# Designing a minibinder for a Comamonas lipocalin-like protein

The target is a lipocalin-like domain-containing protein from Comamonas.

Target sequence: MTLRTLIFIAASAFSLSACAQFYSKSANTCPQDWQMSDKQLQGEWTASVTGSEETARMVLGPHPEWAGNVKGSVSRPGGSHPMVGDVNDGTVTLEESADGSRITGTWLGEVVDGSCGTEIHGSYQEGENDPPRAFIMRKAQP

Starting binder sequence: NESEEEIKKKMDELVKEFKKEVPVDKKDVSAQAAIMAFADWLLKKLGLEDGEIEDEKEFEKKLKKFLKYFLMFVKMVKIALFQ

Folding the sequences together gives this model.
Amino acid sequence: MTLRTLIFIAASAFSLSACAQFYSKSANTCPQDWQMSDKQLQGEWTASVTGSEETARMVLGPHPEWAGNVKGSVSRPGGSHPMVGDVNDGTVTLEESADGSRITGTWLGEVVDGSCGTEIHGSYQEGENDPPRAFIMRKAQP
Amino acid sequence: NESEEEIKKKMDELVKEFKKEVPVDKKDVSAQAAIMAFADWLLKKLGLEDGEIEDEKEFEKKLKKFLKYFLMFVKMVKIALFQ
């Protein structure tokens, strides 16, 4: 294992360091190979954050400029923010920006084993100084 | 200790040099792939590839420099995804 390989692994997992504590292992495997792709991340999601009464709605599509990324918006009763992100090896990273120049919220999660790509659990970080809060994202029903 | 302005200037020069030496077409690569390409390029530029540095103190100094600019690049790319 070379230093180059270790740094790439660390870089790919840079956003993973905060999230794993809240997962429970899935009791069942999905019958298909479900490793989540950017296409499965596209679509409509609802998100619930611990300590918030409001649910957030995310609508994600293909990123117009970057292959393999998603772009869309996250909406709450107070308004919407643009959102971008990706999924890699079951780890979902989504960022939102209230002003288009700074990241104002980060959603870092893992696809739930056995959910066939329909449920993501993780931590939401709003601002640099606020404590992270647990979240659950679920794919919206057809 | 470098000033914030001096660090930003050095980062701008690094990115300019990276783009010159490693062409990346956004239509063909993800933002994550571009980040990995920068990391690989920066490792080579700093001499951090296998066996290049035997002195532990020099290695740690260069690794800290690598992490500083790598993390700045990651942030730049993530912000660019909004634009």
């Amino acid at each position: 294992m070379t230093l180059r390989t270790l740094i790439f692994i660390a870089a790919s997992a840079f956003s993973l360091s905060a999230c794993a504590q809240f997962y429970s292992k899935s009791a069942n495997t999905c019958p298909q190979d479900w490793q989540m792709s950017d296409k499965q991340l596209q679509g409509e999601w609802t998100a619930s954050v611990t300590g918030s009464e409001e649910t957030a709605r995310m609508v994600l599509g293909p990123h117009p400029e970057w292959a393999g990324n998603v772009k869309g918006s996250v909406s709450r009763p107070g308004g919407s923010h643009p959102m971008v992100g990706d999924v890699n090896d079951g780890t979902v990273t989504l960022e939102e920006s209230a002003d288009g120049s700074r990241i104002t919220g980060t959603w870092l999660g893992e696809v739930v084993d056995g959910s066939c790509g329909t449920e993501i659990h993780g931590s939401y970080q709003e601002g640099e100084n606020d404590p992270p809060r647990a979240f659950i994202m679920r794919k919206a029903q057809p | 200790n470098e000033s914030e302005e001096e660090i930003k200037k050095k980062m701008d020069e690094l990115v300019k040099e990276f783009k010159k030496e490693v062409p990346v077409d956004k239509k063909d690569v993800s933002a994550q792939a571009a980040i990995m390409a920068f990391a690989d390029w920066l490792l080579k530029k700093l001499g951090l590839e296998d066996g290049e540095i035997e002195d532990e103190k020099e290695f740690e100094k260069k690794l800290k420099k690598f992490l500083k600019y790598f993390l700045m690049f990651v942030k730049m790319v993530k912000i660019a995804l909004f634009q």

All structures and binding effects here are computational predictions, and none was measured in an experiment.

1. Is binding better after changing the binder's A to V at position 31, or not? Better, yes, by prediction. Both residues, in helix 2, rest against target W66 and hydrogen-bond through their backbone to target N69. With valine, binder V24 and V29 also reach W66, and V29 forms a backbone hydrogen bond with target G68, though binder K78 stops packing against target E95. The branched side chain may help settle the neighbouring binder loop around the tryptophan. This variant becomes the baseline, the design on which further changes are made.

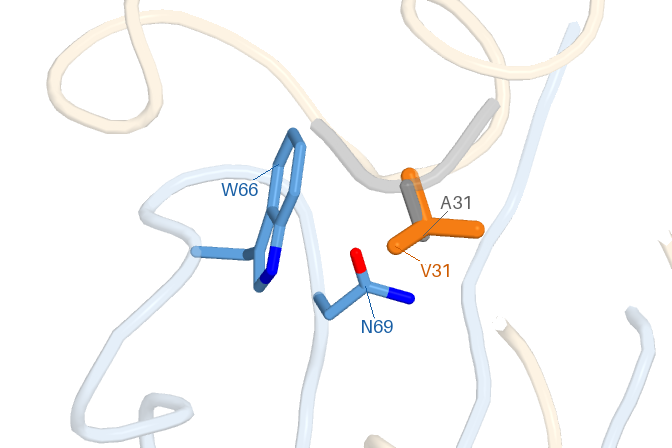
A to V at position 31 beside target W66 and N69, with the old side chain gray, the new one orange and target residues blue. In every panel, a dashed line is a polar contact in that particular model; some don't hold up in repeat predictions, and the text doesn't count them.

2. What happens to affinity when V to Q at position 29 and K to Y at position 44 are introduced? Predicted affinity holds about steady. In the loop, binder Q29 gives up the contact with target W66 but keeps the backbone bond to target G68, which may matter more. Position 44, in helix 2, has no lasting target contact with either residue. The baseline stays.

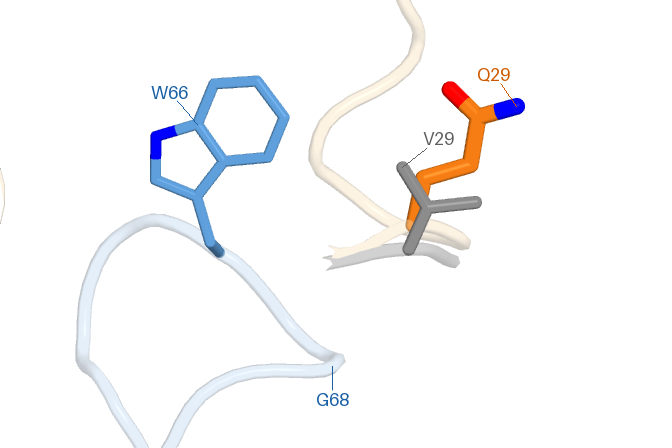
V to Q at position 29, with target W66 and G68.

3. Assume S to P at position 30 is introduced: is binding predicted to drop or rise? It is predicted to drop. The loop serine lies against target G68, whereas proline only grazes target W66, A67 and N69. Binder V24 and V29 leave W66, and the bond from V29 to G68 disappears. Proline restricts the backbone, probably disfavouring the loop shape that these contacts need.

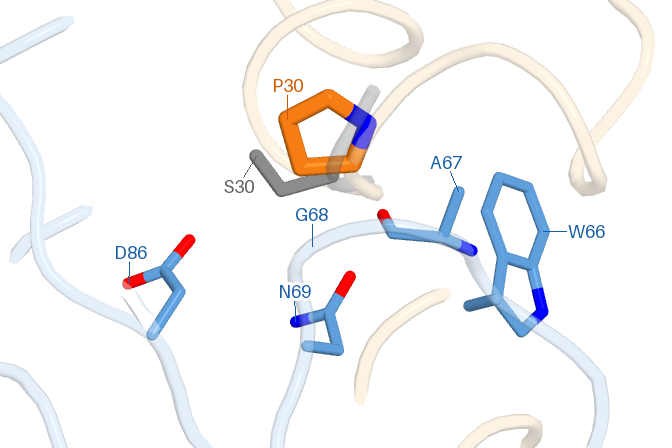
S to P at position 30, with target W66, A67, G68, N69 and D86.

4. Do V to A at position 31 and Q to F at position 32 together affect binding? They seem to: predicted binding weakens. Binder A31 retains the contacts with target W66 and N69, while F32 trades a hydrogen bond to the backbone of target A11 for contact with target N88. The loop contacts that arrived with V31 vanish, which suggests that removing the valine is costly, though this pair alone cannot separate the changes.

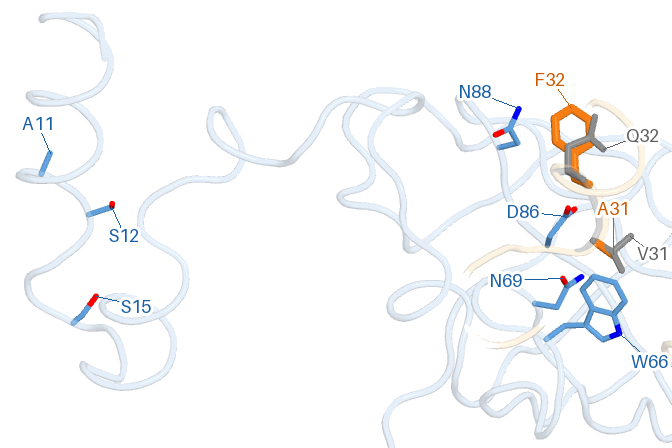
V to A at position 31 and Q to F at position 32, with target residues including A11, W66, N69 and N88.

5. Is the variant with K to Y at position 26 and K to H at position 78 an improvement or a regression? A regression in predicted binding. Binder K26 pairs with negatively charged target E65, lies against target W66 and bonds backbone to backbone with target A67. Tyrosine merely brushes W66. In helix 3, H78 touches target E95 without lysine's salt bridge. Binder K27 takes over the W66 and A67 contacts, but V24 and V29 lose their hold. Either change could be responsible.

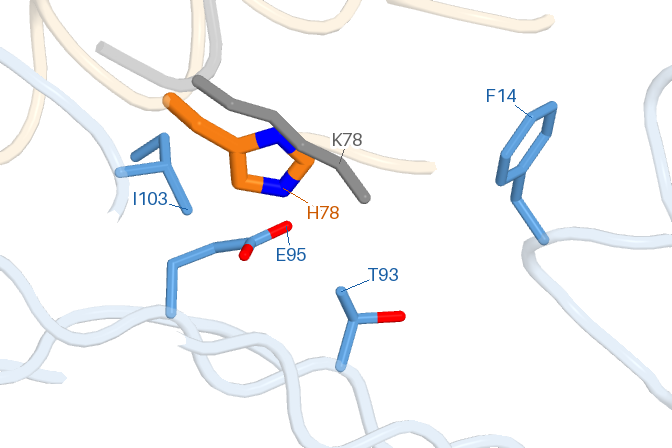
K to H at position 78, with target F14, T93, E95 and I103.

6. Is binding better after V to P at position 31, or not? It is predicted to be far worse. Proline still touches target W66, but the backbone hydrogen bond to target N69 is gone, consistent with proline having no amide hydrogen to donate. Binder K26 also loses its bond to target A67, and V24 and V29 come off W66. New polar contacts elsewhere do not appear to compensate.

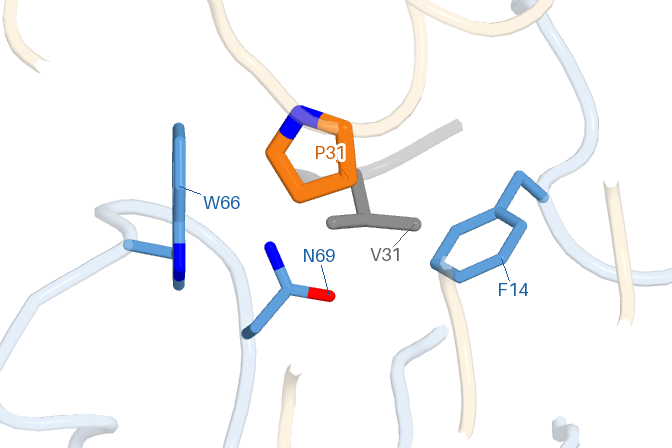
V to P at position 31, with target F14, W66 and N69.

7. What happens to affinity when Q to F at position 32 is introduced alone? Predicted affinity rises. This helix 2 residue again exchanges its bond to target A11 for packing against target N88, where a broad ring may fit better, and this time the binder loop keeps its contacts. Variant 4 differs only by having alanine at position 31, so its setback traces to losing valine. The baseline now carries V31 and F32.

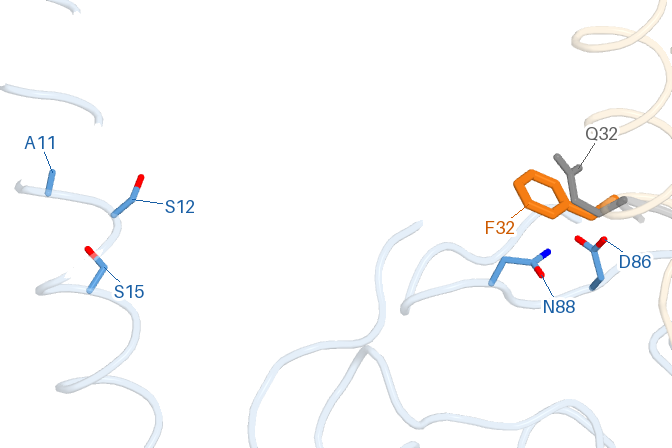
Q to F at position 32, with target A11, S12, S15, D86 and N88.

8. Assume V to Q at position 31 is introduced: is binding predicted to drop, or not? Yes, it is predicted to drop. Glutamine keeps the contacts with target W66 and N69 and adds a hydrogen bond to target D86, but binder V29 loses its backbone bond to target G68. An extra hydrogen bond need not help, since polar groups must shed water to form one.

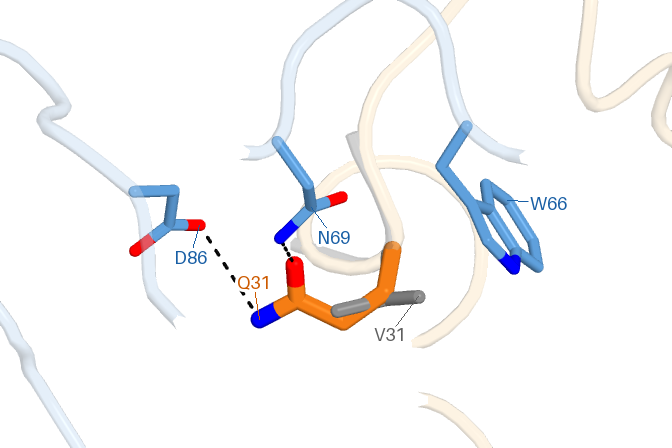
V to Q at position 31, with target W66, N69 and D86.

9. Do K to W at position 26 and L to W at position 81 affect binding? They seem to: predicted binding weakens greatly. In the baseline, binder K26 holds target E65, W66 and A67, while L81 in helix 3 nestles among target H63, W66, N69 and V84. The variant cannot be placed reliably on the target, so its contacts are unknown. Tryptophan may be too bulky at position 81, but neither change is isolated.

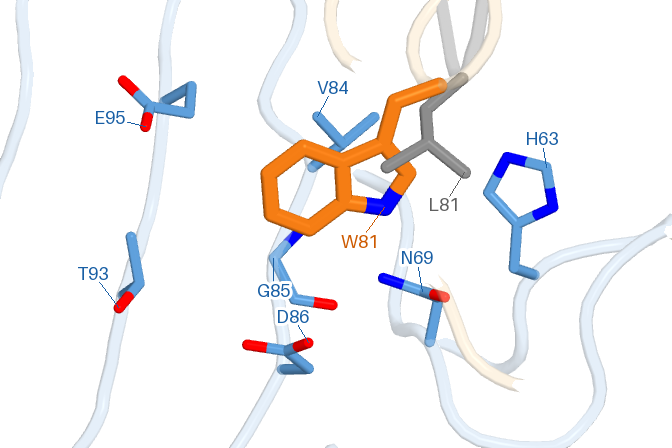
L to W at position 81, laid onto the baseline's pose, with target residues including H63, N69 and V84.

10. Is V to L at position 31 an improvement or a regression over the baseline? A large regression, as computed. Leucine reaches target W66 but loses the backbone bond to target N69. Binder V24 and V29 leave W66, and the bond from K26 to target A67 breaks. Being hydrophobic is apparently insufficient: with alanine, proline, glutamine and leucine all behind, valine's compact, branched shape seems to be what fits.

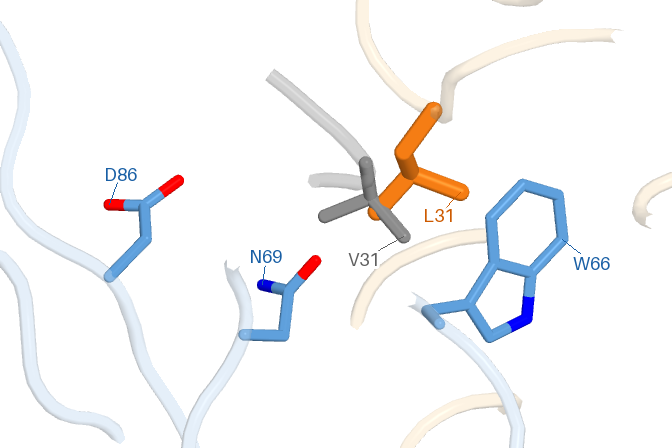
V to L at position 31, with target W66, N69 and D86.

11. Is binding better after S to V at position 30 and A to S at position 34, or not? It is predicted to be much worse, and no trustworthy bound structure emerges. In the baseline, binder S30 touches target G68 and hydrogen-bonds to target D86, while A34 in helix 2 meets target W66. The changes remove a hydroxyl near an acid and add one beside an aromatic ring, and either might hurt.

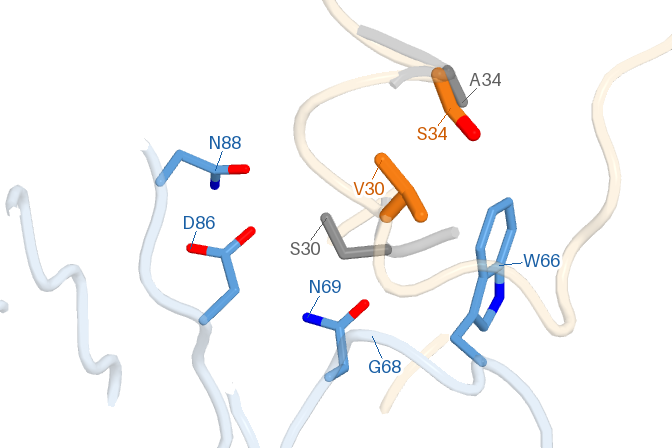
S to V at position 30 and A to S at position 34, laid onto the baseline's pose, with target W66, G68, N69, D86 and N88.

12. What happens to affinity when L to R at position 81 is introduced? Predicted affinity falls sharply. Arginine still touches target W66 and V84, and it adds a hydrogen bond to target N69 and salt bridges with target D86 and E95. However, leucine's packing against target H63 and N69 goes, as do the contacts of binder V24 and V29. Fitting a long, charged side chain here probably costs more than the salt bridges return.

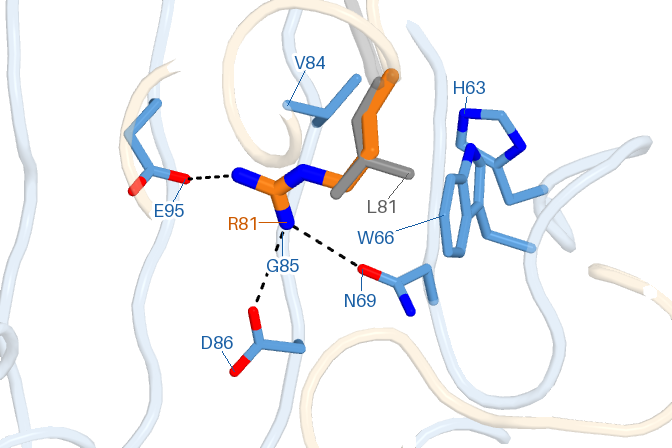
L to R at position 81, with the old binder laid onto the new pose beside target residues including H63, W66, N69, D86 and E95.

13. Assume K to D at position 26 and L to K at position 81 are introduced: which way is binding predicted to move? Steeply down. Binder D26 keeps no stable target contact, perhaps because target E65 repels it. K81 resembles the arginine, pairing with target D86 while losing packing against target H63 and N69, and binder V24 and V29 again let go. Both changes may contribute.

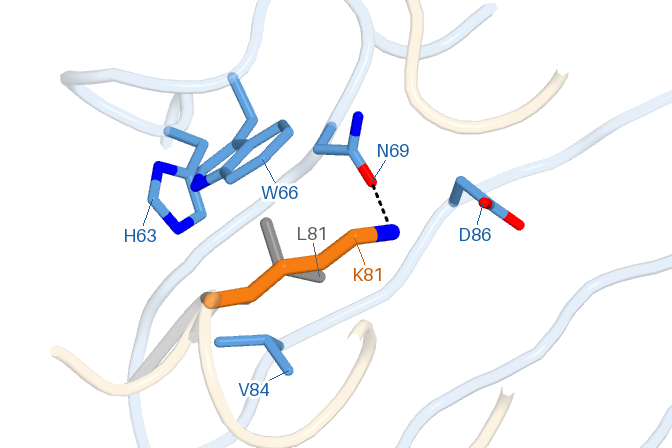
L to K at position 81, with target H63, W66, N69, V84 and D86.

14. Does F to Y at position 82 affect how the binder binds? It seems to: modelled binding weakens greatly. Binder F82, in helix 3, lies across the target's strands, touching P82, M83, V84, E95, E96 and S97. Tyrosine adds only a hydroxyl, yet the variant has no dependable placement. The site may lack room for that group, though there are no contacts to confirm this.

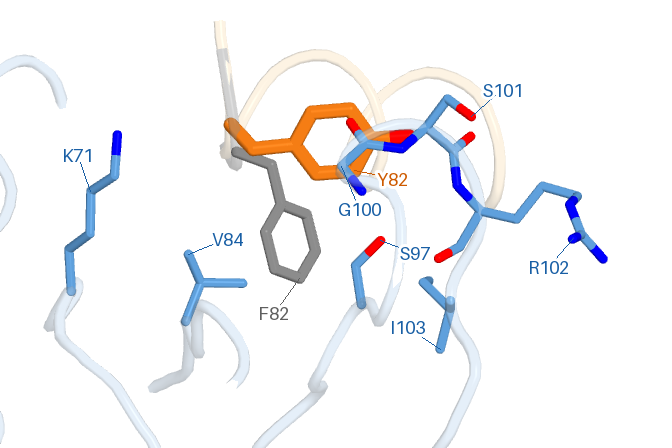
F to Y at position 82, laid onto the baseline's pose, with target residues including V84, S97 and G100.

15. Is L to T at position 81 an improvement or a regression? A large predicted regression, with the bound arrangement left uncertain. Threonine is shorter and more polar than leucine and may underfill the space among target H63, W66, N69 and V84. Together with the other replacements here, this suggests a need for a medium-sized nonpolar side chain.

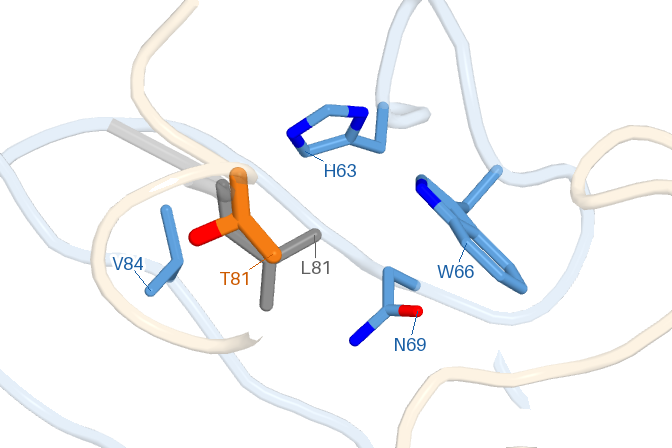
L to T at position 81, laid onto the baseline's pose, with target H63, W66, N69 and V84.

16. Is binding better after F to I at position 82, or not? It is computed to be far worse, and the complex is too uncertain for contacts to be read. Isoleucine is hydrophobic but lacks the flat ring that spans target V84, E96 and S97. Since tyrosine also fares badly, both shape and a nonpolar tip seem to matter.

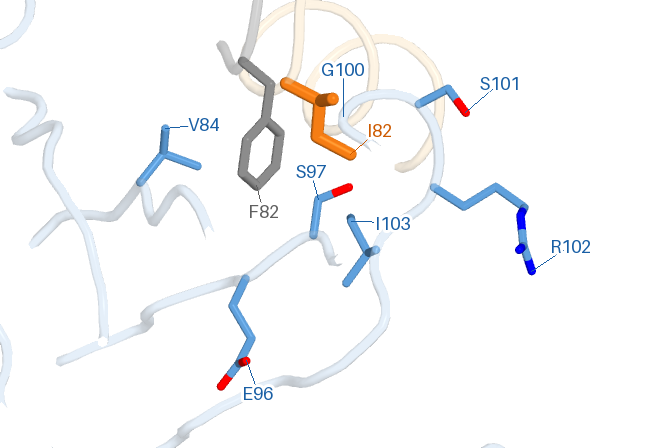
F to I at position 82, laid onto the baseline's pose, with target residues including V84, E96 and S97.

17. What happens to affinity when D to K at position 28 and L to P at position 43 are introduced? Predicted affinity rises. Loop position 28 only skims target A67 before and after, and position 43 in helix 2 has no persistent target contact in either form. The contacts do not explain the gain, and neither change can be credited alone. Both enter the baseline.

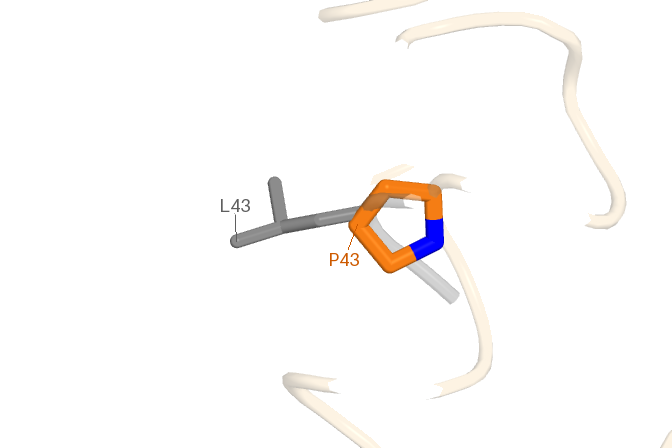
L to P at position 43, with no target residue near enough to be drawn.

The best design is variant 17, which carries K28, V31, F32 and P43 and is predicted to bind far better than the starting binder.

Final sequence: NESEEEIKKKMDELVKEFKKEVPVDKKKVSVFAAIMAFADWLPKKLGLEDGEIEDEKEFEKKLKKFLKYFLMFVKMVKIALFQ

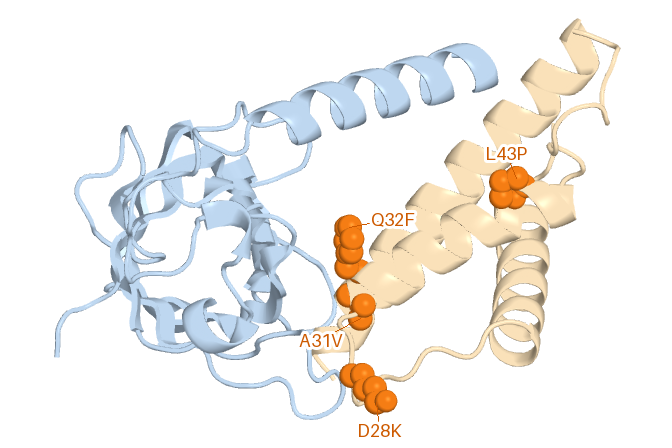
The final complex, with the target pale blue, the binder pale orange and side chains that differ from the start as orange spheres.

The predictions favor a binder that surrounds target W66 while hydrogen-bonding along the same target loop. Binder V24, K26, V29, V31, A34 and L81 gather around the tryptophan, and the backbones of K26, V29 and V31 bond to target A67, G68 and N69. Position 31 does best with compact valine, and position 32 gains from an aromatic ring against target N88. In helix 3, the predictions favor nonpolar leucine at position 81 and an unsubstituted phenyl ring at position 82, lying on the target's strands.

They also support keeping binder S30 by target D86, small A34, and the lysines at positions 26 and 78, the latter paired with target E95, although most of that evidence comes from double changes. K28 and P43 are favored as a pair, for reasons that remain unclear. The predictions argue against proline at position 30 or 31, longer side chains at 31, charged or small polar residues at 81, and tyrosine or isoleucine at 82. In these variants, new hydrogen bonds and salt bridges do not make up for loosening the binder's hold on the loop around target W66.